Researcher: The target is a ferritin-like domain-containing protein from Rubellimicrobium.

Target sequence: MKTLQDAFEHGLKDIYYAENALLKAMPQMAQKAESQELRAAIEQHQQETQQQVQMLEQVFRQMGKEAKGERCDGVEGLIAENQKVMSEAQAPALDAVILAGAQANEHYEITRYGTLIAWAKELGMQEAEQTLTQILQQEKQTDEKLTRIAESMVNQRAQSAA

Starting nanobody, numbered sequentially: QVQLQESGGGLVQAGGSLRLSCAASGSNLSDAYMGWYRQAPGKQRELVAVIDGDAINYADSVKGRFTISRDNAKNTVYLQMDSLRPEDTAVYYCNALLMGDTVREYWGQGTQVTVSS

Modeller: Every structure and outcome here is computed rather than measured, with effects judged at the predicted interface.

Researcher: What do p.Asp52Asn and p.Asp54Glu do in the binder's CDR2?

Modeller: Computed binding goes down sharply, with no reliable pose. Originally, Asp52 forms a salt bridge with target Lys24 and rests on Pro27, while position 54 makes a backbone hydrogen bond to target Gln31. Neutral asparagine cannot keep the charge pairing, which may matter, though the mutations aren't separated.

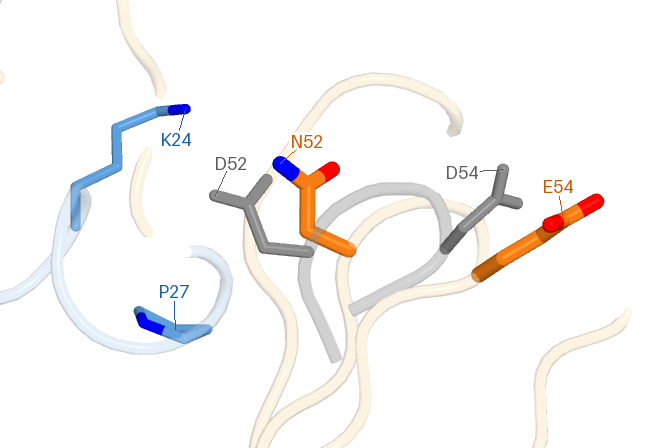
The p.Asp52Asn and p.Asp54Glu mutations overlaid on the earlier pose near Lys24 and Pro27, with old side chains gray, new ones orange and target residues blue. These views use one predicted model apiece and draw its polar contacts as dashes; some don't hold up in repeat predictions, and the text doesn't count them.

Researcher: How about p.Asp52Phe and p.Ala55Thr, with p.Met99Leu and p.Asp101Gly in CDR3?

Modeller: Computed binding goes far down, and the placement is uncertain. Phenylalanine also removes the charge facing target Lys24, and threonine adds bulk where Ala55 meets target Pro27 and Gln28. Leucine stays hydrophobic, but glycine could loosen the backbone that bonds to target Arg71.

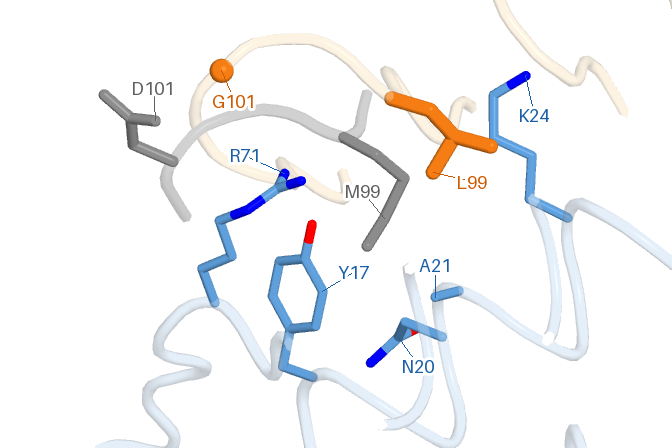
The p.Met99Leu and p.Asp101Gly mutations overlaid on the earlier pose, with target Tyr17, Asn20, Lys24 and Arg71.

Researcher: And p.Asn57Tyr in CDR2, plus p.Leu97Ser, p.Thr102Glu and p.Val103Ile in CDR3?

Modeller: Computed binding goes down steeply, without a dependable pose. In the starting design, Asn57 hydrogen-bonds to target Gln46, Leu97 and Val103 lie against target Asn20, and Thr102 only grazes the surface. A bulky ring at 57 or less packing at 97 could be responsible.

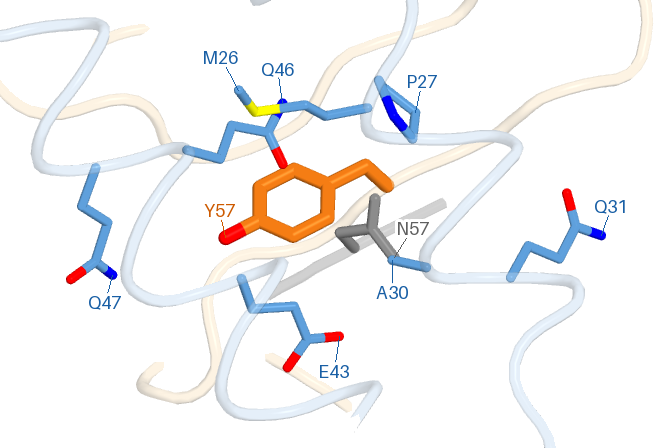
The p.Asn57Tyr mutation beside target Pro27, Glu43 and Gln46.

Researcher: What happens with p.Tyr33Asn in CDR1, alongside p.Asn57Glu, p.Tyr58Trp and p.Asp101Ser?

Modeller: Computed binding goes a long way down, and no trustworthy complex emerges. The binder's Tyr33 covers target Leu23, Lys24 and Pro27, a patch asparagine is probably too small to span. Glutamate at 57 might also repel target Glu43, which the binder's Tyr58 brushes.

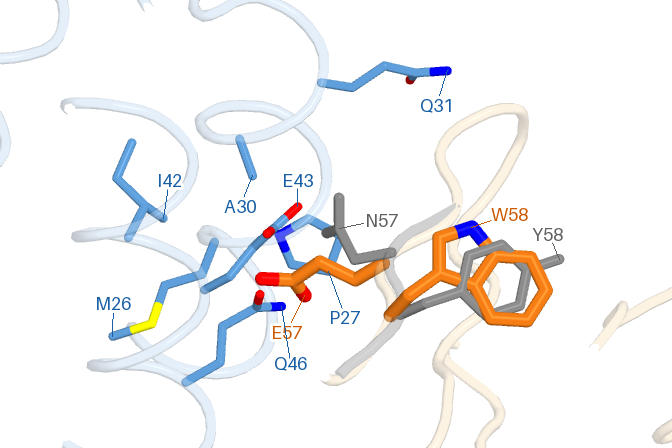
The p.Asn57Glu and p.Tyr58Trp mutations overlaid on the earlier pose near target Pro27, Glu43 and Gln46.

Researcher: What of p.Gly100Val and p.Val103Ser in CDR3?

Modeller: Computed binding goes down heavily, leaving the pose unresolved. Gly100 makes a backbone hydrogen bond to target Tyr17, perhaps in a shape that branched valine resists. Serine offers less nonpolar surface where Val103 meets target Tyr17, Asn20 and Gly69.

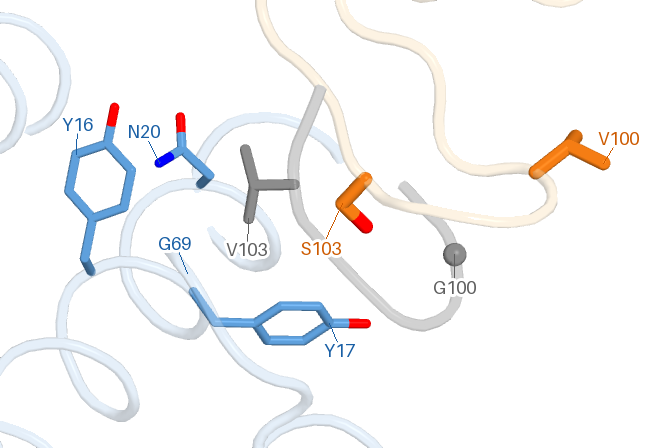
The p.Val103Ser and p.Gly100Val mutations overlaid on the earlier pose near target Tyr17, Asn20 and Gly69.

Researcher: Suppose p.Asp54Glu comes with p.Met99Asn, p.Gly100Leu and p.Asp101Leu?

Modeller: Down goes computed binding, by a wide margin and with no credible pose. The binder's Met99 lies across target Tyr17, Asn20, Ala21 and Lys24, which a short, polar asparagine would likely cover poorly. The other mutations all alter positions involved in backbone hydrogen bonds.

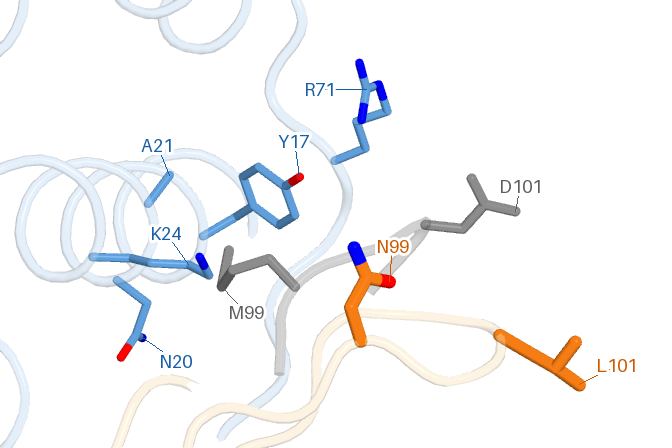
The p.Met99Asn and p.Asp101Leu mutations overlaid on the earlier pose near target Tyr17, Ala21, Lys24 and Arg71.

Researcher: How do p.Ala59Ser, p.Leu97Phe, p.Gly100Thr and p.Val103Ile fare?

Modeller: Computed binding goes far down, so the starting design remains the incumbent. Ala59 in CDR2 has only a glancing contact with target Gln47. The larger CDR3 side chains may crowd target Tyr17 and Asn20, but there is no reliable pose to confirm that.

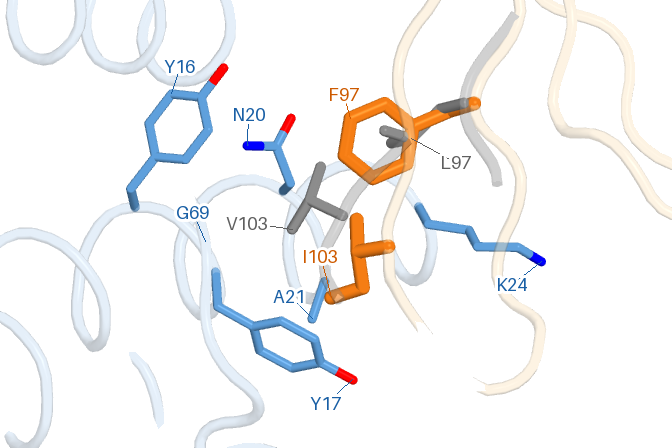
The p.Val103Ile and p.Leu97Phe mutations overlaid on the earlier pose near target Tyr17, Asn20 and Lys24.

Researcher: What about p.Asp54Thr in CDR2 with p.Glu105His in CDR3?

Modeller: Computed binding goes up substantially, and this variant becomes the incumbent. The binder's Glu105 sits near target Glu57, like charge against like. Histidine removes that pairing and hydrogen-bonds to target Asn20, a plausible source of the gain, though it isn't isolated. Thr54 keeps the backbone bond to target Gln31. Elsewhere, binder Tyr33 gains a hydrogen bond to target Gln46, and framework Leu47 loses its backbone bond to target Gln47.

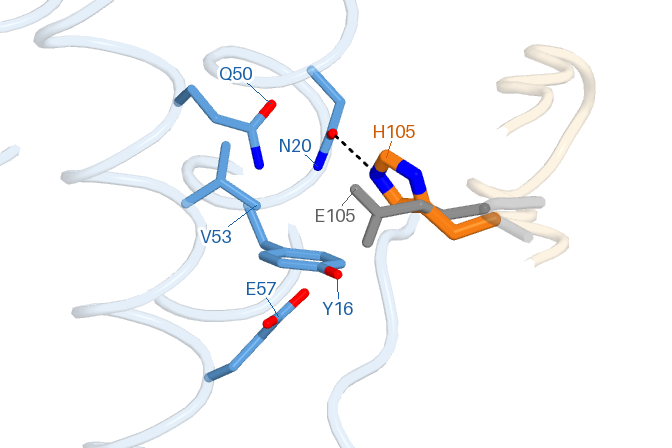
The p.Glu105His mutation with target Tyr16, Asn20 and Glu57.

Researcher: On that background, what do p.Ala32Ile, p.Thr54Gly, p.Asn57Ser and p.Met99Leu do?

Modeller: Computed binding goes up, and all of them carry into the new incumbent. Leu99 keeps methionine's contacts and adds target Lys24, suggesting a good hydrophobic fit. Ser57 retains the hydrogen bond to target Gln46 but leaves Glu43, and Gly54 still bonds to target Gln31. Position 32 in CDR1 has no consistent contact before or after.

In the framework, Arg45 now rests on target Gln54 and Leu47 regains its backbone bond, while binder Tyr33 and Tyr37 lose hydrogen bonds to target Gln46 and Gln50. No single mutation can take the credit.

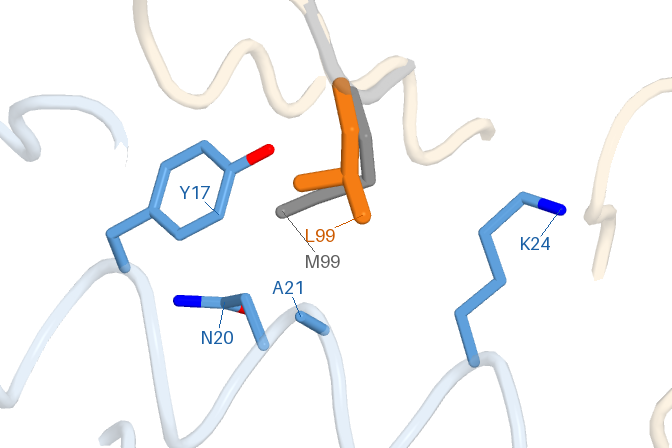
The p.Met99Leu mutation against target Tyr17, Asn20, Ala21 and Lys24.

Researcher: And p.Gly54Ala with p.Val103Lys?

Modeller: Computed binding goes down drastically, with the placement in doubt. The incumbent's Val103 nestles against target Tyr16, Tyr17 and Asn20, where a long, charged lysine may fit badly. Alanine seems the milder change, since threonine is accommodated at 54.

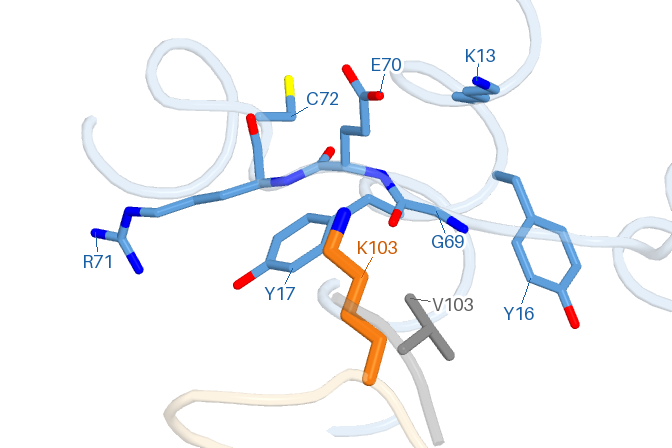
The p.Val103Lys mutation overlaid on the earlier pose near target Lys13, Tyr16, Tyr17 and Arg71.

Researcher: What comes of p.Ser57Met, p.Leu97Pro, p.Leu99Met and p.His105Ile?

Modeller: Computed binding goes down a great deal. Met57 trades the hydrogen bond to target Gln46 for packing, and Ile105 loses the one to target Asn20. Pro97 contacts target Lys24 instead of Asn20, while Met99 touches the same residues as leucine. The binder's Asp52 also loses its salt bridge, so the harm may extend beyond the mutated sites.

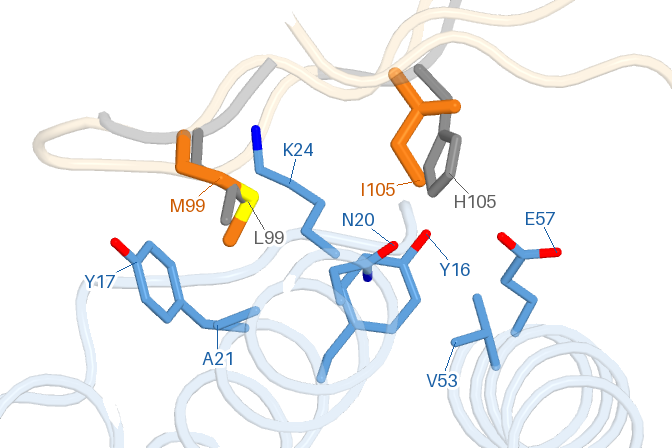
The p.Leu99Met and p.His105Ile mutations near target Tyr17, Asn20, Lys24 and Glu57.

Researcher: How does p.Gly54Tyr do with p.Asp101Gln?

Modeller: Computed binding goes down markedly. Yet both positions keep their backbone hydrogen bonds, to target Gln31 and Arg71, so the contacts don't explain the drop. Losing a negative charge near the arginine is one possibility.

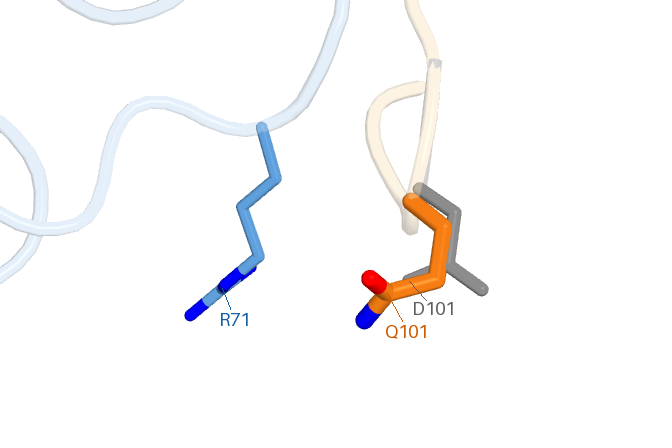
The p.Asp101Gln mutation beside target Arg71.

Researcher: What about p.Tyr33Asp, p.Asp52Asn, p.Gly54Leu and p.Gly100Tyr?

Modeller: Computed binding goes far down, and no pose is convincing. The binder gives up its ring over target Leu23 and Pro27 and its charge opposite target Lys24, while both backbone-bonding glycines become bulky. Any of these could contribute.

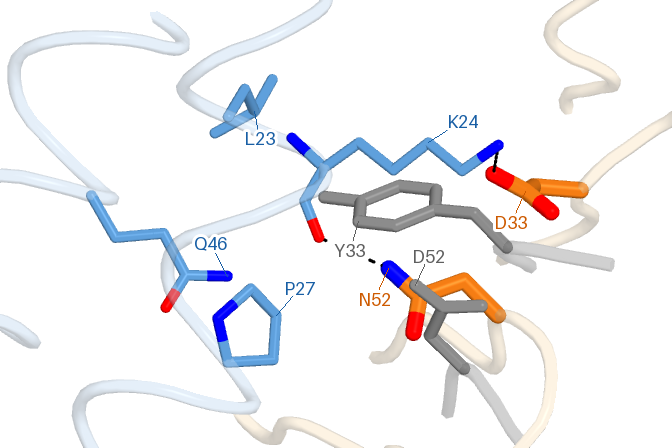
The p.Tyr33Asp and p.Asp52Asn mutations near target Leu23, Lys24 and Pro27.

Researcher: And p.Ser57Met with p.His105Ile, leaving 97 and 99 alone?

Modeller: Computed binding goes down, though less than when those positions change too. Met57 spreads over target Pro27, Ala30, Glu43 and Gln46, and Ile105 makes only faint contact. Both lose their hydrogen bonds, and the binder's Tyr33 and Tyr37 regaining theirs apparently doesn't compensate. Since Met99 appears in earlier incumbents, Pro97 is the likelier cause of the deeper fall before.

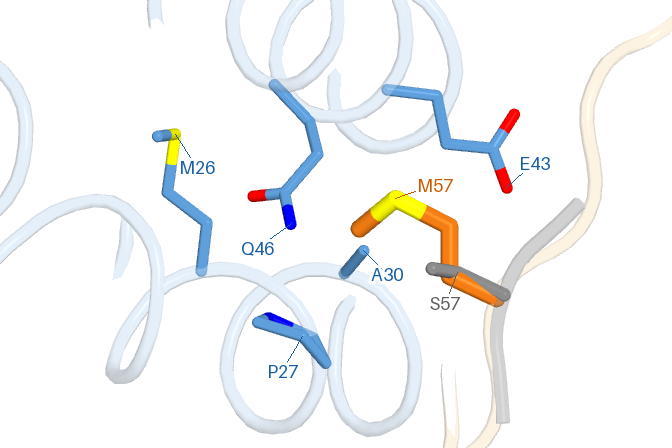
The p.Ser57Met mutation among target Pro27, Ala30, Glu43 and Gln46.

Researcher: What do p.Leu97His and p.His105Thr give?

Modeller: Computed binding goes down severely, with no settled pose. Both binder positions face target Asn20. Histidine makes the packing residue at 97 more polar, and threonine may be too short to keep the hydrogen bond from 105.

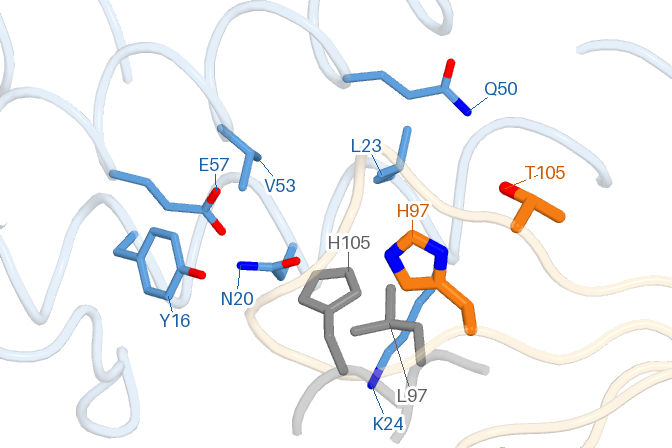
The p.Leu97His and p.His105Thr mutations near target Asn20, Leu23 and Glu57.

Researcher: How about p.Leu97Ile with p.Val103Pro?

Modeller: Computed binding goes down sharply. Ile97 meets target Leu23 instead of Asn20, and Pro103 keeps target Tyr17 and touches Gly69 but leaves Tyr16 and Asn20. The backbone bond between binder Asp101 and target Arg71 disappears too, suggesting that CDR3 shifts.

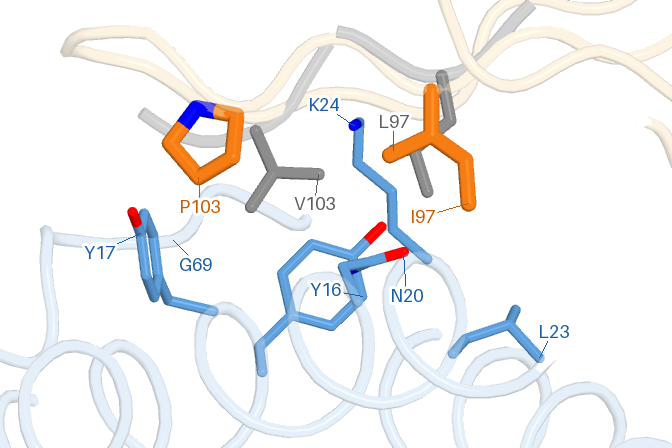
The p.Val103Pro and p.Leu97Ile mutations near target Tyr17, Asn20, Leu23 and Gly69.

Researcher: Which design is best overall?

Modeller: The incumbent, carrying p.Ala32Ile, p.Asp54Gly, p.Asn57Ser, p.Met99Leu and p.Glu105His relative to the start. Its computed binding is far higher, and its interface is confidently predicted.

Its sequence is: QVQLQESGGGLVQAGGSLRLSCAASGSNLSDIYMGWYRQAPGKQRELVAVIDGGAISYADSVKGRFTISRDNAKNTVYLQMDSLRPEDTAVYYCNALLLGDTVRHYWGQGTQVTVSS

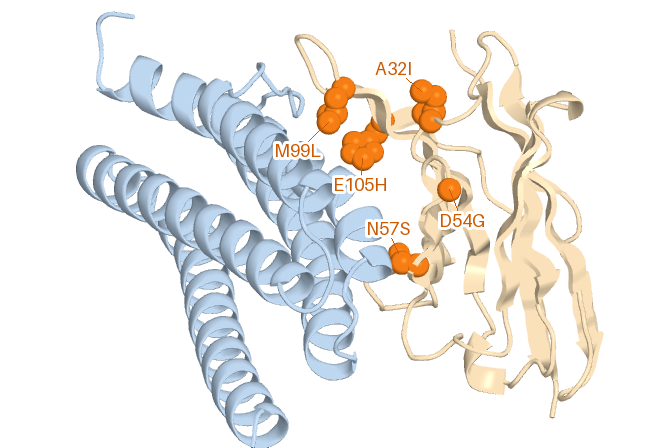
The whole final complex, with the target pale blue, the binder pale orange and side chains that differ from the start as orange spheres.

Researcher: So what does this target want from a binder?

Modeller: The predictions favor compact hydrophobic CDR3 side chains, Leu97, Leu99 and Val103, on the target helix from Tyr16 to Lys24, with His105 hydrogen-bonding to target Asn20. The binder's Gly100 and Asp101 supply backbone bonds to target Tyr17 and Arg71.

They also favor an aromatic at binder position 33 over target Leu23 and Pro27, an acid at 52 for target Lys24, glycine or another small residue at 54, and a small polar residue at 57 for target Gln46. The framework contributes through Tyr37, Arg45 and Leu47 along the target's glutamine-rich helix, and through Lys63 pairing with target Glu43.

They argue against an acid facing target Glu57, bulk at 100, proline at 97 or 103, and swapping the hydrogen bonds at 57 and 105 for hydrophobic contact. Every mutation comes in combination, so these position-by-position preferences remain inferences.